The target is the cell division protein SepF.

Target sequence: MVLERIFGKSLKDVEEEDEEYIDFNKIIEKPKNVEGKMEIKIEKLLEFRDAEKIQREVREGKIVLAETEELKEKDIGELKRAIERIKKTIIAIDGDIVMGPKSILIVCPGSVVISRRK

Starting binder: GLTKEEAYEKAEELAREYSGDAPVRIYLIPDPEAEEDEEEVITTIIVAAPMPNEEGRPMIRLLIYDAETGELFEAEIVFKNNQ

The two are predicted to dock like this:
């Protein structure tokens, strides 16, 4: 199955299950915390409390791309406070956080580093 | 902005140019200020491609394209080198 037209193969995971049973379990799904891959989550930061889910996902090793434009337009003070809360987690896990274009906040766990190229 | 069809074509073009045939994920973000009855216009395209870097280490090449100005932001998100 393909969710929004993901390029490349349709969803398959890393393992299937069964076709032969053997193995695995597949599954697919879900992204919970899977095996050592770099997972990316897109989130919307619409109010301060959304920072908590971003903090949790980045602690799980995910890269989070958060849309912040709506909150910035609504209440830039609240956005600044949410970003400061996320920064505390980022400092604690030695991660990285960068505001990208179009108000997309890029939040990375401690296992990676962001390098911008032109 | 772009229509959804135009944005998807642009995203595929960007993916092919910057990531070759690596599998990519494409996210199309509509204008957040659009009214509910307005035609949806895409203002931001995100393309994320897991691939190795020049040294063979895993990374994600991340593209964020501003569909209103035509500007492109590119970044590489690479594993830190630590055992």
């Amino acid at each position: 199955m393909v969710l929004e037209r993901i390029f490349g193969k349709s969803l398959k995971d890393v393992e299937e299950e069964d076709e032969e049973y053997i193995d695995f379990n597949k599954i697919i799904e879900k992204p919970k915390n899977v095996e050592g891959k770099m997972e990316i989550k897109i989130e919307k930061l619409l109010e301060f409390r959304d920072a908590e889910k971003i903090q949790r996902e980045v602690r799980e090793g995910k890269i989070v791309l958060a849309e912040t434009e709506e909150l910035k337009e609504k209440d830039i003070g609240e956005l600044k406070r949410a970003i400061e809360r996320i920064k505390k987690t980022i400092i604690a896990i030695d991660g990285d956080i960068v505001m990208g274009p179009k108000s997309i906040l890029i939040v990375c766990p401690g296992s990676v580093v962001i390098s911008r190229r032109k | 902005g772009l229509t959804k069809e135009e944005a998807y074509e642009k995203a595929e073009e960007l993916a092919r140019e910057y990531s070759g045939d690596a599998p990519v994920r494409i996210y199309l973000i509509p204008d957040p200020e659009a009214e509910e009855d307005e035609e949806e216009v895409i203002t931001t395209i995100i393309v994320a491609a897991p691939m190795p870097n020049e040294e063979g280490r895993p990374m994600i090449r991340l593209l964020i394209y501003d569909a209103e100005t035509g500007e492109l932001f590119e970044a590489e998100i690479v594993f830190k080198n630590n055992q």

All structures and outcomes here are computed predictions, not laboratory measurements.

## Positions 4 and 71

Are the binder mutations Lys4Arg and Glu71Lys likely to hurt the interaction? No, it probably stays the same, so the starting design remains the reference, our best so far. In the helix, Arg4 gains a contact with target Met1 as the pose shifts. Position 71, on the fourth strand, has no lasting partner with either charge.

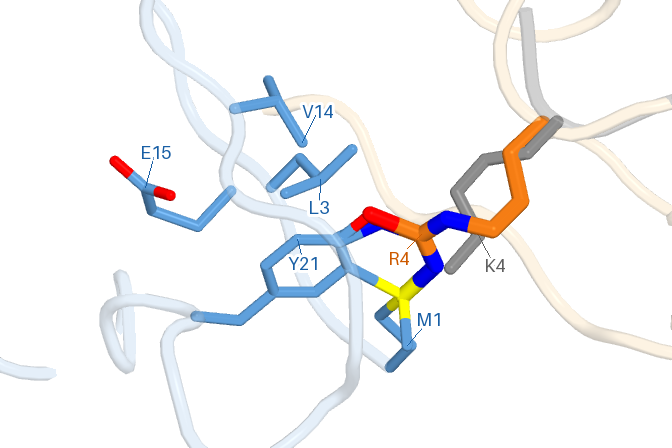
Lys4Arg near target Met1 and Leu3, with the old side chain overlaid in gray, the new one orange and target residues blue. These views use one predicted model apiece and draw its polar contacts as dashes; the text counts only contacts that most of the models share.

## Positions 8 and 59

In what direction, if any, would Tyr8Gly with Met59Val move binding? It is predicted to stay put, and neither mutation is kept. Helix residue 8 and third-strand residue 59 only graze the target before and after, so shrinking them presumably sacrifices little.

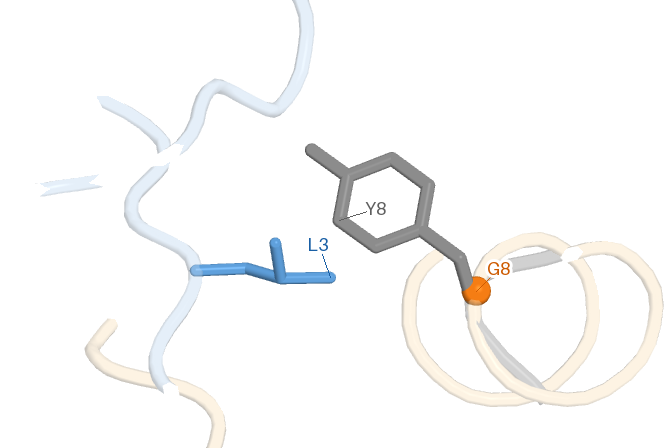
Tyr8Gly, overlaid in the new pose near target Leu3.

## Positions 66 and 73

If Asp66Met and Phe73Gln were made, would binding suffer? Yes, predicted binding suffers badly, and the reference stands. On the third strand, Met66 still touches target Lys102 but cannot form aspartate's salt bridge. On the fourth, Gln73 keeps target Pro101 but loses Ile106, a nonpolar partner well suited to an aromatic ring. Either loss could be responsible.

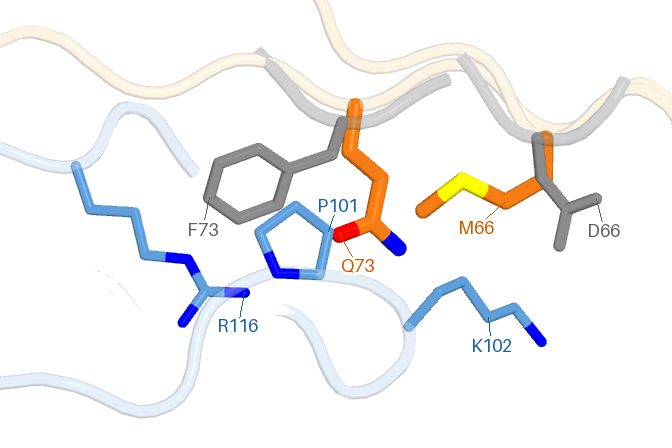
Phe73Gln and Asp66Met, overlaid near target Pro101, Lys102 and Arg116.

## Positions 27 and 50

How does a variant with Tyr27Phe and Pro50Ala compare? It probably outperforms the reference, and takes its place. On the first strand, Tyr27 lies against target Ile42, while Phe27 reaches both Ile40 and Ile42. Second-strand position 50 makes no consistent contact either way, although replacing proline may favor a regular strand. We cannot separate the two contributions.

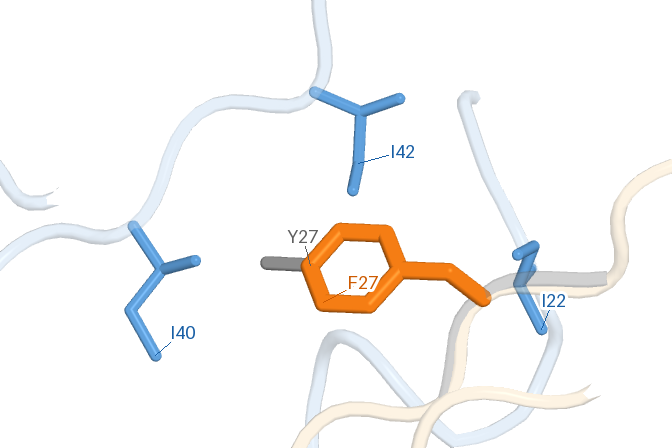
Tyr27Phe, overlaid near target Ile22, Ile40 and Ile42.

## Positions 62 and 80

Would you expect Leu62Phe with Lys80Val to hurt the interaction? Yes, it likely hurts a great deal, and both are dropped. Loop residue Lys80 forms a salt bridge with target Asp94 and hydrogen bonds to the backbone of Asp94 and Gly110. Valine loses these, though its backbone still bonds to target Ser111. On the third strand, Phe62 trades target Leu65 and Ile106 for Ile40 and Ile63, and the binder's Phe73 also loses target Ile106.

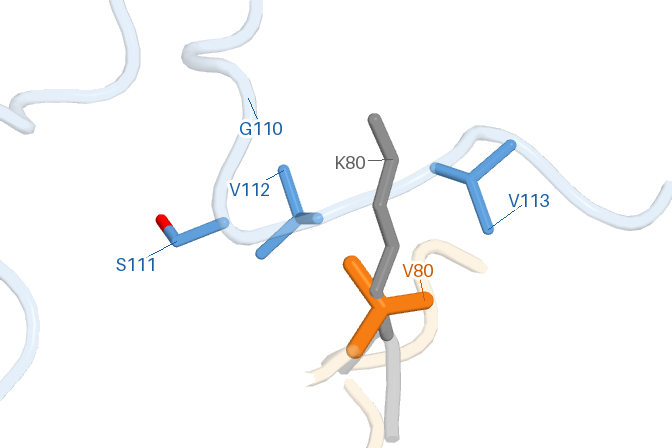
Lys80Val, overlaid near target Gly110, Ser111, Val112 and Val113.

## Positions 25 and 73

Which way, if any, would Arg25Tyr with Phe73Thr move binding? Sharply downward, in the prediction, so the reference stays. Tyr25 brushes target Ile40 from a previously unengaged first-strand position. Thr73, like glutamine earlier, holds target Pro101 but loses Ile106. The repetition suggests that position 73 needs enough nonpolar surface to span both.

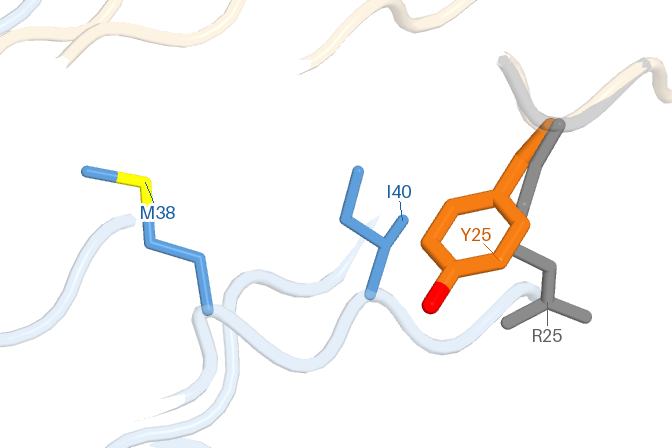
Arg25Tyr, overlaid near target Met38 and Ile40.

## Positions 28 and 80

Would binding suffer with Leu28Glu and Lys80Pro? Yes, it is predicted to weaken, and neither is kept. Glu28 gives the first strand a new salt bridge to target Arg5, but Pro80 loses the whole network around target Asp94, Gly110, Ser111 and Val112. Proline has neither a charge nor a backbone NH to donate, which plausibly outweighs the gain.

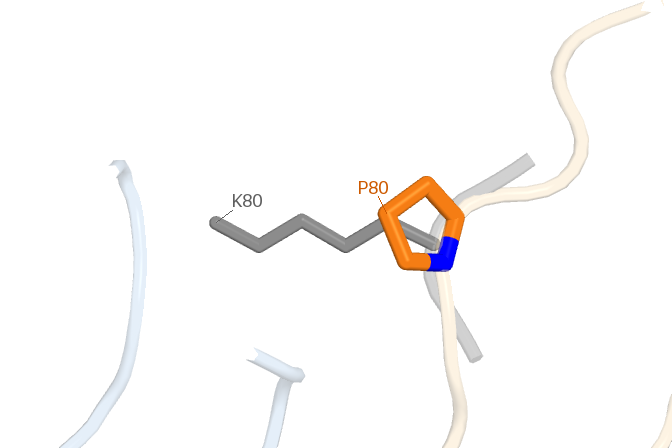
Lys80Pro, with the old binder laid onto the new pose.

## Positions 23 and 24

How does the binder fare with Pro23Glu and Val24Ala? It probably matches the reference, which we retain. Both original residues, at the entry to the first strand, merely skim target Ile27. Afterward Glu23 grazes target Leu3 and Ala24 has no regular partner, so little packing appears to be at stake.

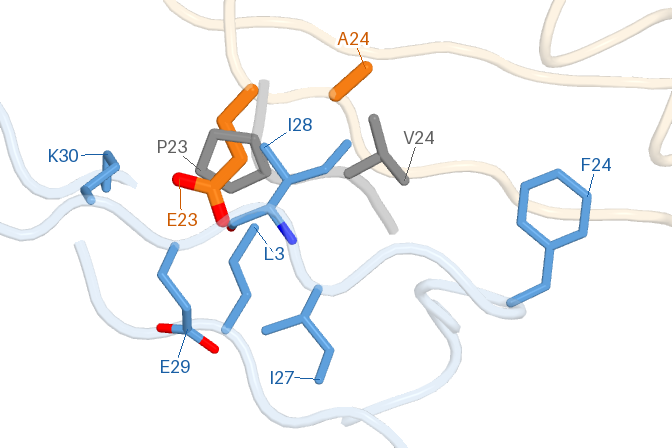
Pro23Glu and Val24Ala near target Leu3, Ile27 and Ile28.

## Positions 44 and 48

Are Thr44Lys and Ala48Trp, both on the second strand, likely to harm the interaction? Yes, probably severely, and they are discarded. Lys44 keeps target Lys102 and adds Ile104 and a salt bridge to Glu69. Trp48 rests on target Ile22 and Ile40, where alanine hardly reaches. However, the pose shifts and the binder's Asp66 loses its salt bridge to target Lys102. The added charge or bulk may disturb an arrangement worth more than the new contacts.

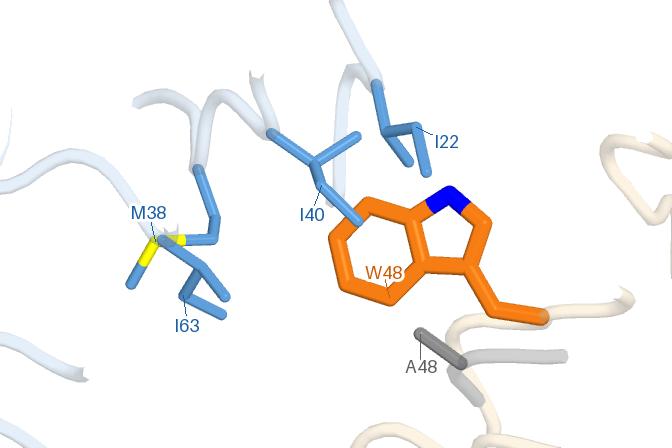
Ala48Trp near target Ile22, Met38, Ile40 and Ile63.

## Positions 27 and 73

Where would Phe27Tyr with Phe73Tyr take binding? It is expected to stay level, so both phenylalanines remain. Tyr27 keeps target Ile40 and Ile42, and Tyr73 keeps target Pro101 and Ile106. Both sites seem to accept a hydroxyl on the ring, which cautions against crediting the earlier gain to Tyr27Phe alone.

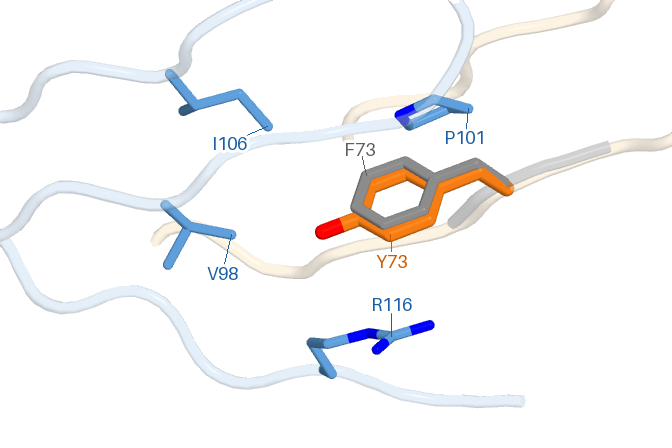
Phe73Tyr, overlaid near target Val98, Pro101 and Ile106.

## Positions 76 and 79

If we made Glu76Gln and Phe79Trp on the fourth strand, would binding suffer? No, it is predicted to hold steady, and the reference is unchanged. Gln76 loses the salt bridge and other contacts with target Arg116, but keeps its backbone bond to Ser115 and meets Arg117. Trp79 covers target Met38 and Val112 as phenylalanine does. That salt bridge therefore looks dispensable.

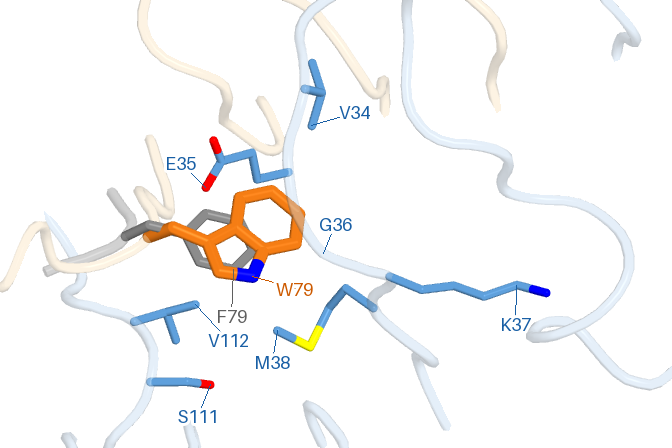
Phe79Trp near target Val34, Met38 and Val112.

## Positions 24 and 73

How does a variant with Val24Ile and Phe73Trp measure up? It probably beats the reference, and both mutations are carried forward. Where Val24 only brushes target Ile27, Ile24 settles against target Phe7. Trp73 preserves the contacts with target Pro101 and Ile106 and adds Arg117, whose side chain can suit a broad aromatic face. Either enlargement, or both, could explain the gain.

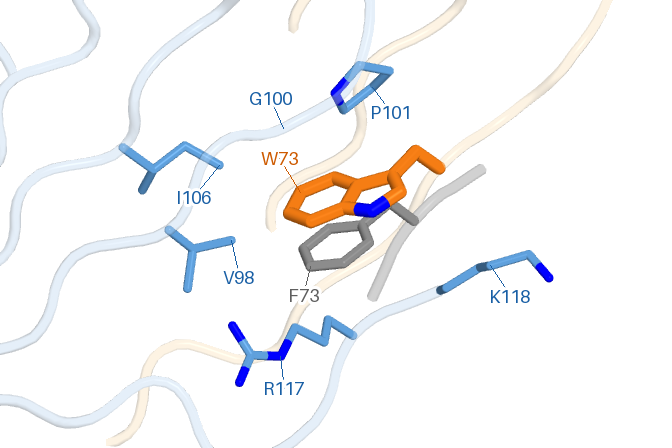
Phe73Trp near target Pro101, Ile106 and Arg117.

## Positions 4 and 25

Should we expect Lys4Arg with Arg25Gln to hurt? No, the interaction probably stays the same, and neither is adopted. In the new reference, Lys4 forms a salt bridge with target Asp13, and Arg25 bonds to the backbone of target Glu19. Both links disappear, while Gln25 meets target Ile22 and nonpolar contacts form elsewhere, perhaps compensating.

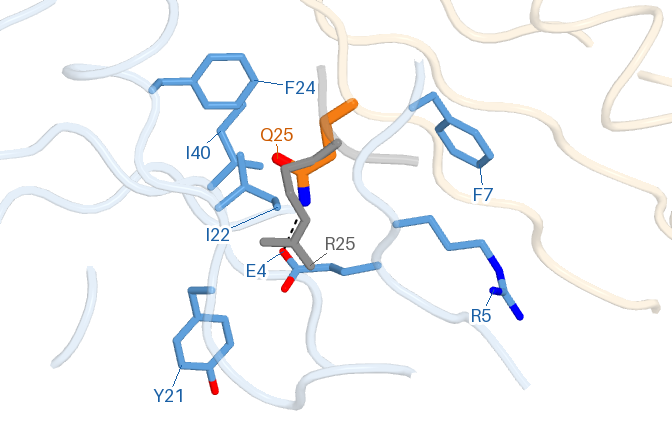
Arg25Gln near target Tyr21, Ile22 and Ile40.

## Positions 4 and 40

In what direction, if any, would Lys4Arg with Glu40Pro shift binding? Neither way, by prediction, so the reference holds. Target Asp13 loses both its attraction to binder Lys4 and its like-charged neighbor, Glu40 in a binder loop. The effects may cancel, or both may be minor.

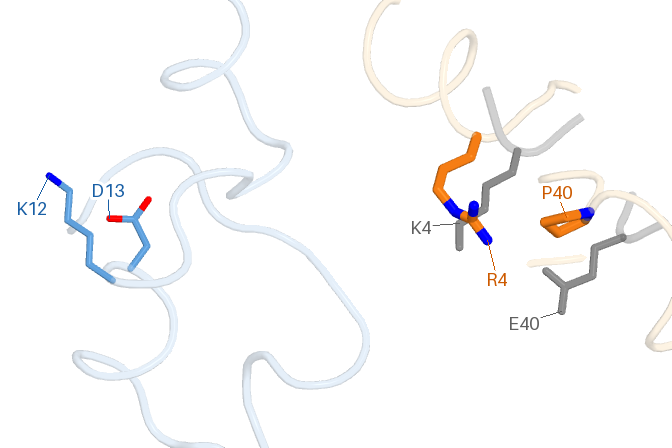
Lys4Arg and Glu40Pro near target Lys12 and Asp13.

## Positions 4 and 75

Would binding suffer under Lys4Arg and Ala75Thr? No, modelled binding holds steady, and we keep the reference. The bridge to target Asp13 goes again. On the fourth strand, Thr75 exchanges alanine's contact with target Arg117 for glancing ones with Ile114 and Ser115. Every variant with Arg4 comes out level, suggesting that this helix contact matters little.

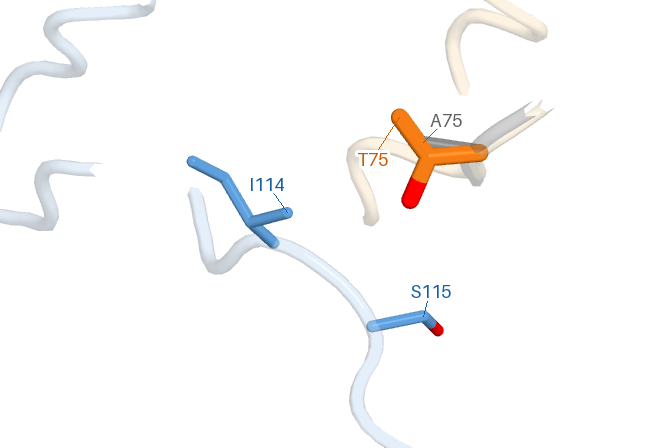
Ala75Thr, overlaid near target Ile114 and Ser115.

## Positions 34 and 44

What do Ala34Thr and Thr44Ala do for this binder? The variant probably equals the reference and is set aside. Loop position 34 stays unengaged, and Ala44 still touches target Lys102. Threonine's hydroxyl thus seems unnecessary at 44.

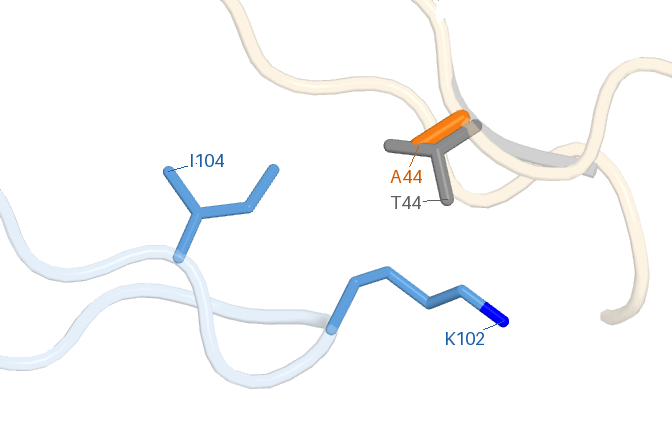
Thr44Ala near target Lys102 and Ile104.

## Positions 76 and 77

Is Glu76Leu with Ile77Ala likely to hurt the interaction? Yes, it likely does, so the reference stays. Ile77 nestles against target Ile63, Cys108 and Val112, a nonpolar patch that alanine scarcely reaches. Leu76 loses target Arg116 but keeps the backbone bond to Ser115. Since the Gln76 variant tolerates that loss, shortening Ile77 is the likelier cause.

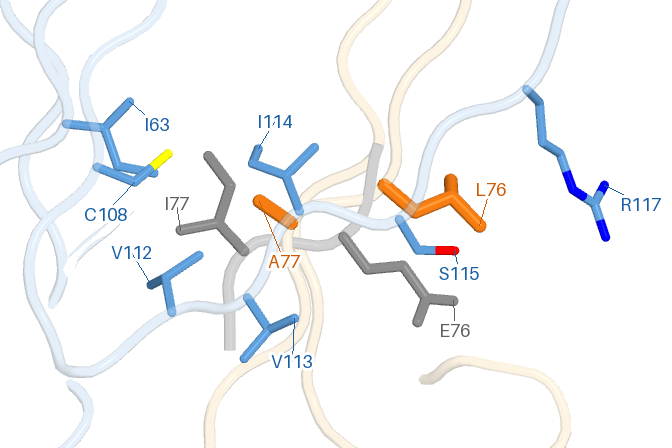
Glu76Leu and Ile77Ala near target Ile63, Cys108, Val112 and Ser115.

## Positions 23 and 66

Which way, if any, would Pro23Ile with Asp66Glu push binding? Far downward, the prediction says, and both are rejected. Ile23 gives up proline's contact with target Ile27. Glu66 retains the salt bridge to target Lys102, but binder Thr44 and Glu68 lose their hold on that lysine. The longer acid may upset the local geometry, though position 23 could also contribute.

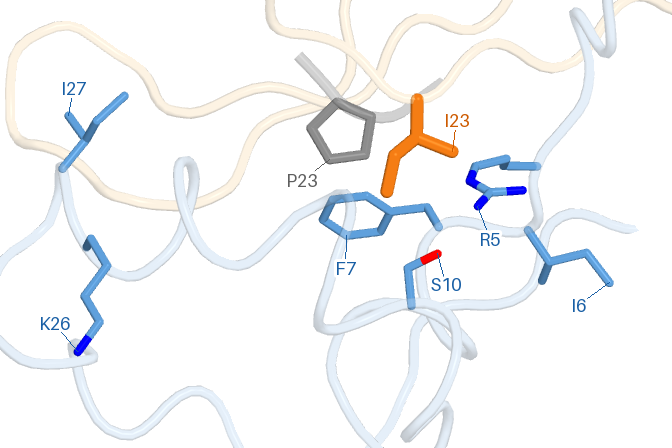
Pro23Ile near target Ile6, Phe7 and Ile27.

## Positions 5 and 48

If Glu5Asp and Ala48Pro were made, would binding suffer? Yes, it is expected to weaken, and neither is kept. Helix position 5 has no stable contact either way, and Ala48 only grazes target Ile22 and Ile40. With proline, even those touches vanish, binder Thr44 loses target Lys102, and binder Ile46 loses target Leu65. Proline may be distorting the second strand.

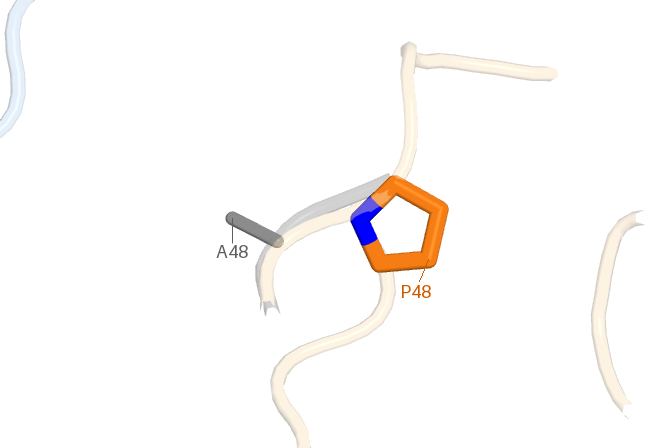
Ala48Pro, with the old binder laid onto the new pose.

## What SepF wants from a binder

The best design carries Val24Ile, Tyr27Phe, Pro50Ala and Phe73Trp, and is predicted to bind better than the start.

Final binder: GLTKEEAYEKAEELAREYSGDAPIRIFLIPDPEAEEDEEEVITTIIVAAAMPNEEGRPMIRLLIYDAETGELWEAEIVFKNNQ

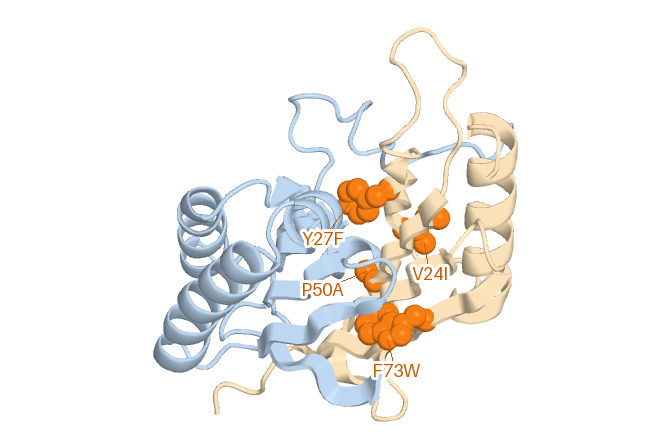
The final complex, with the target pale blue, the binder pale orange and side chains that differ from the start as orange spheres.

The predictions favor a binder whose fourth strand pairs with the target's backbone around Val113 and Ser115, while its sheet covers nonpolar surface. They favor an aromatic ring at binder position 73 spanning target Pro101 and Ile106, with tryptophan in the best design, and a substantial hydrophobic side chain at 77. Binder Ile24, Leu62 and aromatic rings at 27 and 79 extend the packing.

Among polar contacts, they favor binder Lys80 reaching target Asp94 and Gly110, and binder Asp66 beside target Lys102, with small residues at binder positions 44 and 48. The salt bridges from binder positions 4 and 76 appear optional.

Because the mutations come in pairs, these assignments remain inferences. On the binder, the predictions argue against removing the ring at 73, shortening Ile77, replacing Lys80 or Asp66, putting proline at 48, and combining lysine at 44 with tryptophan at 48, even when new contacts appear.